Scientist: The target is a Sel1 repeat family protein from Caballeronia sordidicola.

Target sequence: MQIGIDKHPALRVTYALSLFAGTGGDSDSELANRILIDVLKDENAQDKLKGLSAAALGDSARLGRGEALDVELAKARYEMAFGFGHREAAQTLALYWENRWGCTASGDSVPNRAIAQKWYKRCGENNQKILQTASPIAS

Starting minibinder: SEEFYERAYFLLKNIFFIAKEYPEVYPFLIKELESFLIFLEELEDDSEQMQNVKRIAKKLLEYIKNQ

Predicted starting complex, target first:
Amino acid sequence: MQIGIDKHPALRVTYALSLFAGTGGDSDSELANRILIDVLKDENAQDKLKGLSAAALGDSARLGRGEALDVELAKARYEMAFGFGHREAAQTLALYWENRWGCTASGDSVPNRAIAQKWYKRCGENNQKILQTASPIAS
Amino acid sequence: SEEFYERAYFLLKNIFFIAKEYPEVYPFLIKELESFLIFLEELEDDSEQMQNVKRIAKKLLEYIKNQ
């Protein structure tokens, strides 16, 4: 048993994602979700991996993949992903507030473009210091 | 199904991200990509989408091996 390999968060994330794709002949989305939750709890996992894990778990809640469809949980997980520096989550959240996920558990969601616009701006803010671009939204 | 190709692209995209950030795991990424390619060949899917997935996986494998 290779201890360092089995405990490396990047390899655990890779394995979880392969379970979603069915690469082992066993598509076990419940197991994949459990692995990703464990990565979020791992104090040795870097924020970039935690962000990716939270976003993938957001997808699971949004799609009902290995767990029940839960739009509010999906939203919370994408917010967590953004908090870990996963910039793509801001765009996903903007699409939520524009009612563009296409899957609403309530069926009553109304677009809120003011909140969506705040999330689009936050996507651009993460790039502004590095890129020196004029468009904070065009990431 | 269409969902399979999306999940395959997501896997490959994230292997690339991991390869750029964590070179210490290259031997295991190589093993994962080789296993994935074998799995894809066993599906006997001749669609253009499958050909694209295989092409990307092979290029990613070459990239990692040449680092």

Colleague: All structures and binding effects here, however plausible, are computed rather than measured.

Scientist: What does mutating the binder's Asn66 to Ser do?

Colleague: It is predicted to be neutral, so the starting design remains the incumbent. Neither side chain keeps a steady hold on the target from this spot in helix 3, although the pose shifts and trades some contacts elsewhere.

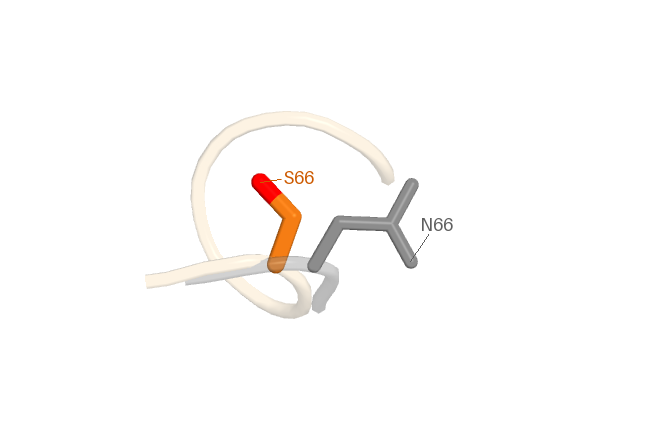
Asn66 to Ser, with no target residue near enough to draw; close-ups show old side chains in gray, new ones in orange and target residues in blue. Here and below, any dashes link polar atoms that lie close in one sampled model; only those that persist from model to model count as bonds in the text.

Scientist: And Ala8 to Met, in helix 1?

Colleague: That is predicted to stabilize the complex and becomes the incumbent. Alanine only grazes the target's Ala21, whereas methionine packs against Ala21 and Thr23. Its reach may outweigh the binder's Arg7 losing contact with target Phe20.

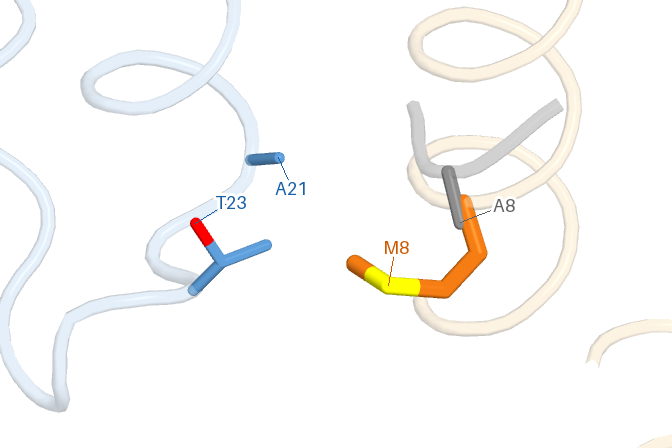
Ala8 to Met, with target Ala21 and Thr23.

Scientist: What about Val25 to Ser, in helix 2?

Colleague: It is predicted to be strongly deleterious. Valine rests against the target's His8 and Leu11, and with serine the binder cannot be placed reliably. A small polar group is probably a poor cover for that patch.

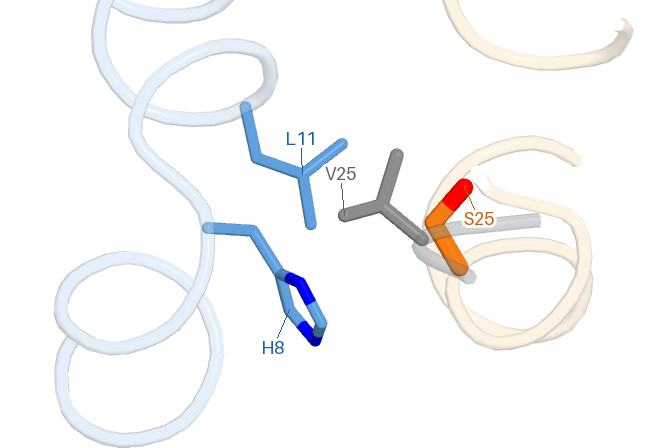
Val25 to Ser, with target His8 and Leu11.

Scientist: Phe39 to Thr, farther along that helix?

Colleague: The predicted effect is neutral, and the incumbent stays. Threonine gives up the ring's packing on target Thr23 and the pose shifts, so that contact looks dispensable.

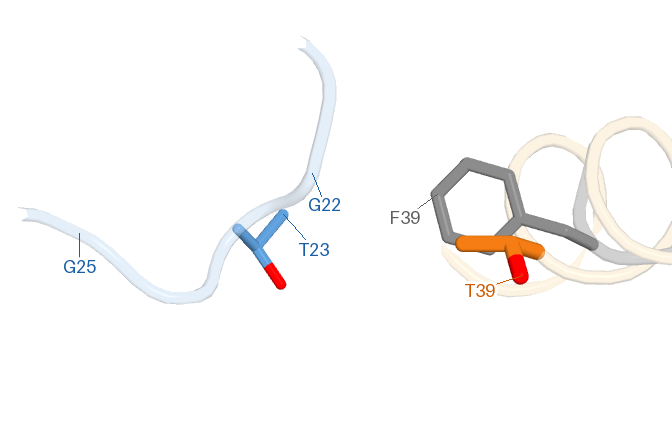
Phe39 to Thr, with target Gly22, Thr23 and Gly25.

Scientist: Suppose a candidate combines Phe10 to Pro with Tyr22 to Ala.

Colleague: The pair is predicted to destabilize the complex, leaving no dependable pose. Phe10 lies against the target's Leu17. Tyr22, in the binder's loop, touches target His8, Ala10, Gln46 and Leu49 and hydrogen-bonds to Gln46. Proline could distort helix 1 and alanine would remove most of the loop residue's bulk, but their effects cannot be separated.

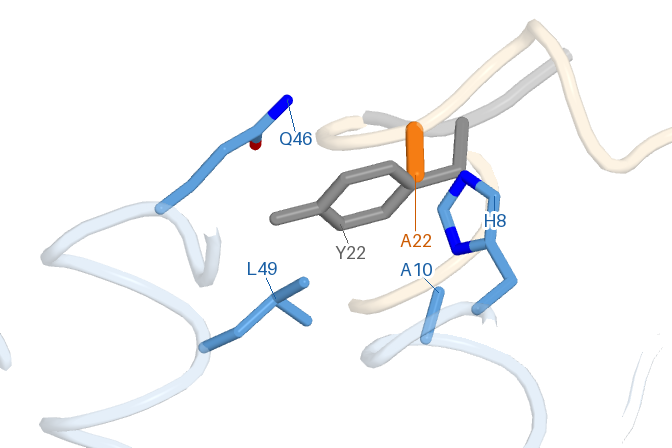
Tyr22 to Ala, with target His8, Ala10, Gln46 and Leu49.

Scientist: How does Phe4 to Gln fare?

Colleague: It is predicted to be beneficial and is carried forward. Phenylalanine has no lasting contact near the start of helix 1, while glutamine's amide hydrogen-bonds to the backbone of target Ala21. The pose shifts, so the binder's Arg7 regains its bond to the Phe20 backbone and Met8 loses its packing. Satisfying the target's exposed backbone plausibly explains the gain.

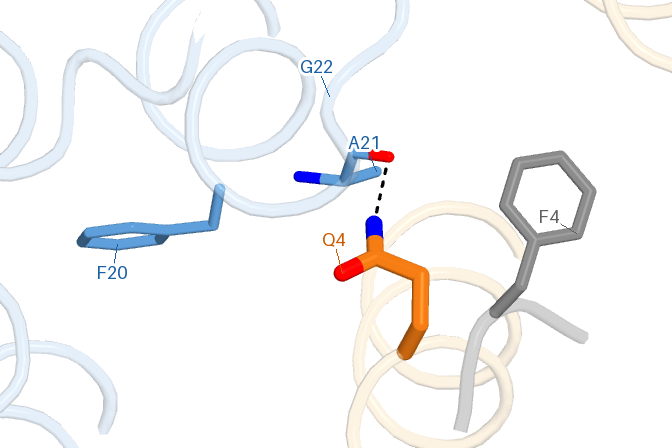
Phe4 to Gln, with target Phe20, Ala21 and Gly22.

Scientist: Then Arg7 to Met?

Colleague: The prediction is deleterious. Methionine packs on the target's Phe20, Ala21 and Arg65 and removes a like charge beside Arg65, but it cannot make arginine's hydrogen bond to the Phe20 backbone. In this pose, that bond seems worth the repulsion.

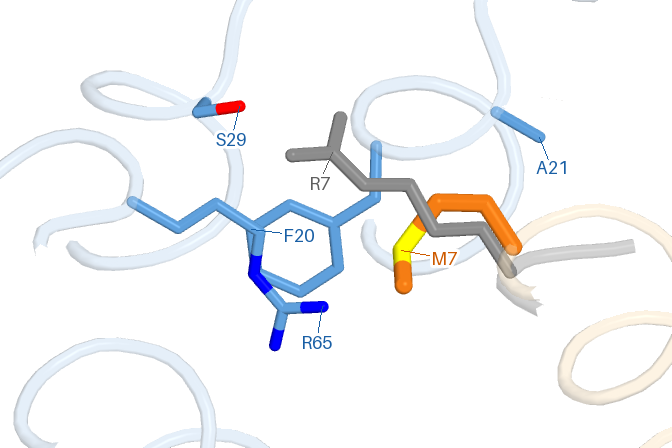
Arg7 to Met, with target Phe20, Ala21, Ser29 and Arg65.

Scientist: What happens with Lys20 to Arg plus Phe28 to Leu?

Colleague: Together they are predicted to destabilize the complex severely. Neither residue at binder position 20 engages the target consistently. In helix 2, Phe28 touches target Ile5 and Leu11, while leucine keeps only Leu11. That modest change does not readily explain so large a drop.

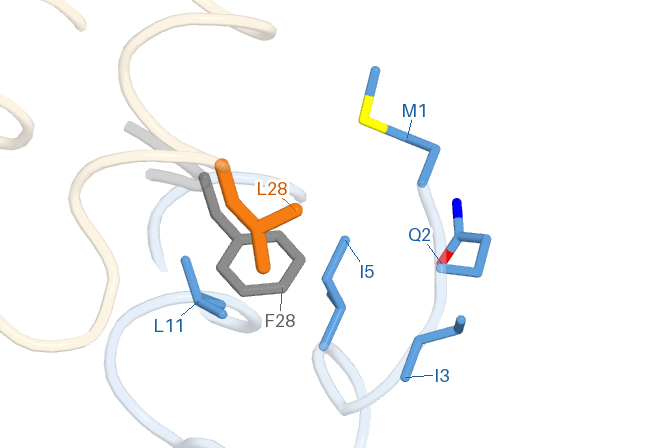
Phe28 to Leu, with target Met1, Gln2, Ile3, Ile5 and Leu11.

Scientist: And Phe10 to Leu with Glu32 to Asp?

Colleague: This candidate is predicted to be deleterious. The ring's packing on target Leu17 and Ala56 gives way to glancing contact with Asp59 and Arg65, and the pose shifts. Both acids at binder position 32 only skim the target. Lost packing is the likelier cause, though the pair cannot establish that.

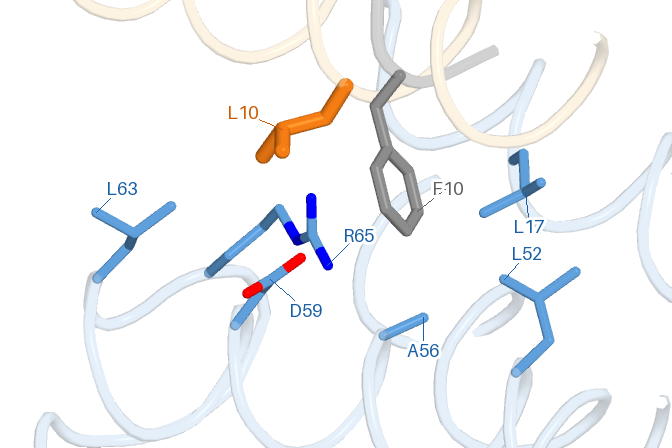
Phe10 to Leu, with target Leu17, Leu52, Ala56, Asp59, Leu63 and Arg65.

Scientist: Phe16 to Met, in helix 1?

Colleague: It comes out neutral in the prediction, so the incumbent is unchanged. Methionine drops the ring's contact with target Ile137, which apparently contributes little.

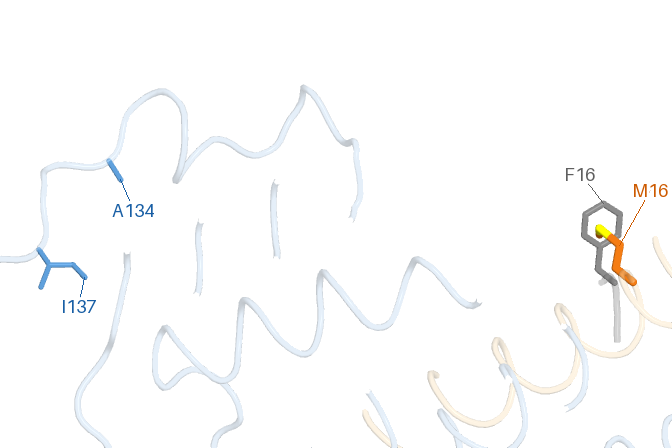
Phe16 to Met, with target Ala134 and Ile137.

Scientist: What about Asn14 to Ala alongside Phe28 to Pro?

Colleague: A large destabilization is predicted, with no trustworthy pose. The binder's Asn14 packs on target Leu17 and Leu52, which alanine may be too short to reach. Proline removes the ring from target Ile5 and Leu11 and, lacking a backbone amide hydrogen, could disrupt helix 2. Either might be responsible.

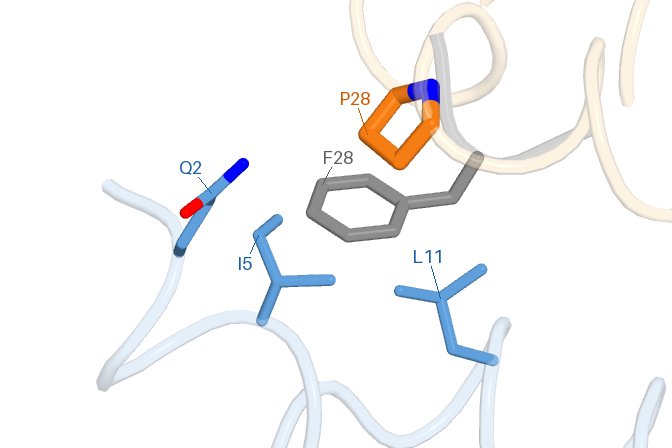
Phe28 to Pro, laid onto the earlier design's pose, with target Gln2, Ile5 and Leu11.

Scientist: Lys13 to Ile and Phe16 to Ile?

Colleague: They are predicted to be deleterious. Lys13 forms a salt bridge with target Glu88, whereas isoleucine merely brushes Ala134. Ile16 loses target Ile137, but methionine loses it without penalty, so suspicion falls on the salt bridge. Two β-branched residues might also strain helix 1.

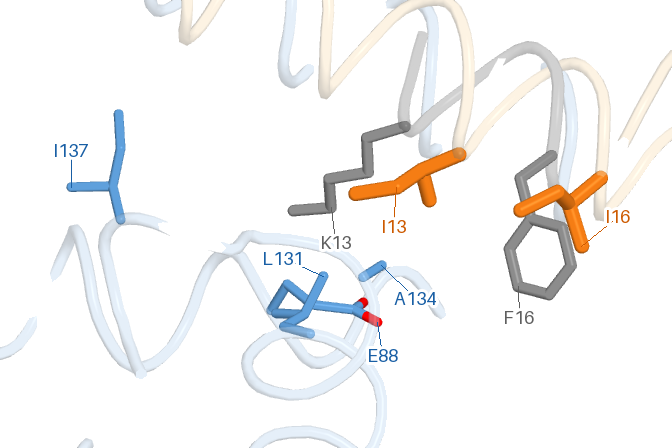
Lys13 to Ile and Phe16 to Ile, with target Glu88, Leu131, Ala134 and Ile137.

Scientist: How about Tyr22 to Phe with Phe28 to Asp?

Colleague: This pair is predicted to stabilize the complex and takes over as incumbent. Phe22 keeps the packing on target His8, Ala10, Gln46 and Leu49 without the hydrogen bond, suggesting that the ring is what matters. Asp28 touches target Leu11 but not Ile5, so losing Ile5 alone is unlikely to explain the earlier leucine result. The binder's Glu21 also gains packing on target Lys48. Neither mutation can be credited individually.

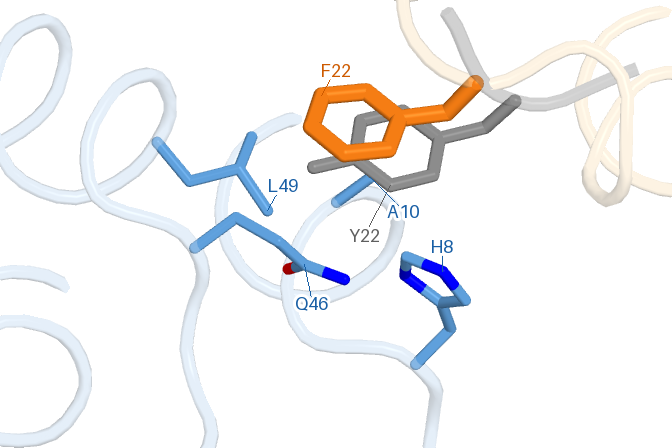
Tyr22 to Phe, with target His8, Ala10, Gln46 and Leu49.

Scientist: Next, Phe36 to Lys with Phe39 to Met?

Colleague: The predicted effect is strongly deleterious, and the binder's placement becomes uncertain. Both helix 2 rings lie on the target's loop at Thr23, with Phe39 also reaching Gly24. Since threonine is tolerated at 39 in an earlier design, the charge at 36 or the loss of both rings may be the trouble.

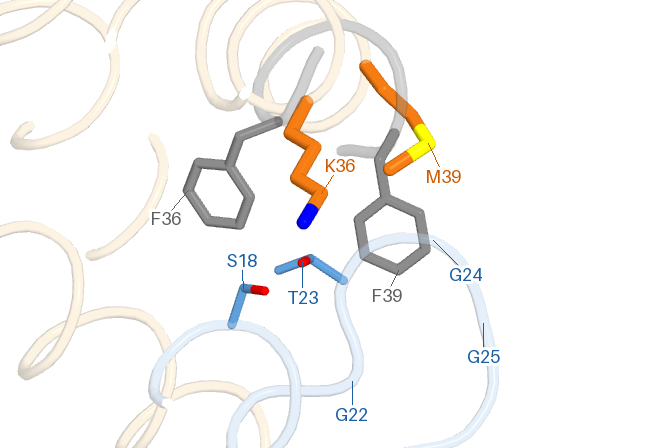
Phe39 to Met and Phe36 to Lys, laid onto the earlier design's pose, with target Ser18, Gly22, Thr23, Gly24 and Gly25.

Scientist: What does Phe10 to Leu do by itself?

Colleague: Alone, it is predicted to destabilize the complex. Leucine loses the packing on target Leu17 and Ala56 and only grazes Asp59 and Ile137. Being hydrophobic seems insufficient here, as the site appears to need the ring's size and shape.

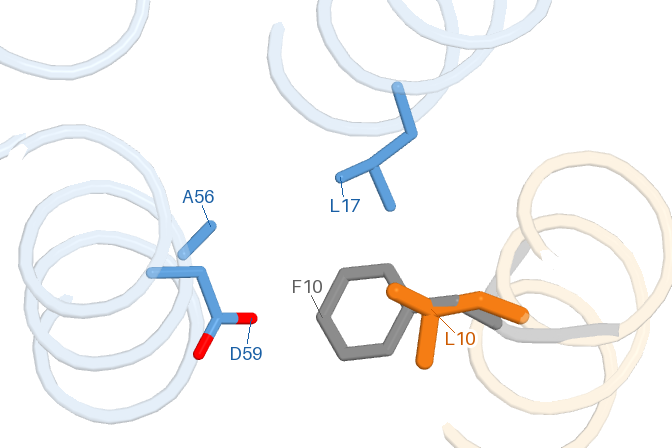
Phe10 to Leu, with target Leu17, Ala56 and Asp59.

Scientist: And Asp28 to Glu with Glu32 to Gln?

Colleague: That candidate is predicted to be beneficial and replaces the incumbent. The longer Glu28 forms a salt bridge with target Lys7 while still touching Leu11. Glu32 has no stable partner, but glutamine, which can donate hydrogen bonds, bonds to target Thr14 and the Leu11 backbone. The binder's Ile18 also gains packing on target Thr14 and Leu49. Both mutations may contribute.

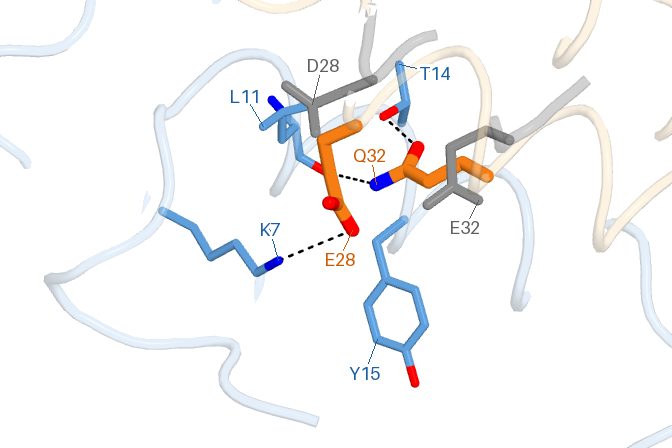
Glu32 to Gln and Asp28 to Glu, with target Lys7, Leu11, Thr14 and Tyr15.

Scientist: Which design is best overall?

Colleague: That last candidate, which carries Gln4, Met8, Phe22, Glu28 and Gln32. It is predicted to bind far better than the starting design, with a confidently modelled interface.

Final sequence: SEEQYERMYFLLKNIFFIAKEFPEVYPELIKQLESFLIFLEELEDDSEQMQNVKRIAKKLLEYIKNQ

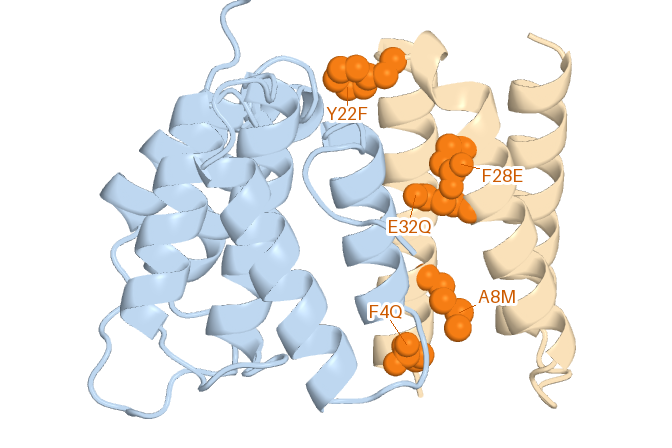
The final complex, with the target in pale blue, the binder in pale orange and side chains that differ from the start as orange spheres.

Scientist: So what does this target want from a binder?

Colleague: The predictions favor a nonpolar center edged by well-matched polar groups. For packing, they favor an aromatic ring at binder position 10 against target Leu17, and valine at 25 against His8 and Leu11. A ring at 22 beside target Ala10 and Leu49 also appears suitable, without needing a hydroxyl. The binder's Leu11, Asn14, Ile15 and Ile18 line the target helix from Ala10 to Ala21, though none is tested alone.

At the edges, they favor hydrogen-bond donors at binder positions 4 and 7 for the target backbone around Phe20 to Gly22. On evidence from paired mutations, they also favor a long acid at 28 for target Lys7, an amide at 32 for Thr14, and keeping Lys13, which can pair with Glu88. Binder positions 16, 39 and 66 each tolerate a substitution.

The changes to avoid are a small polar residue at 25, leucine at 10, methionine at 7, and replacing both rings at 36 and 39. Helical prolines, and Arg20 with Leu28, also look risky, though they appear only in pairs.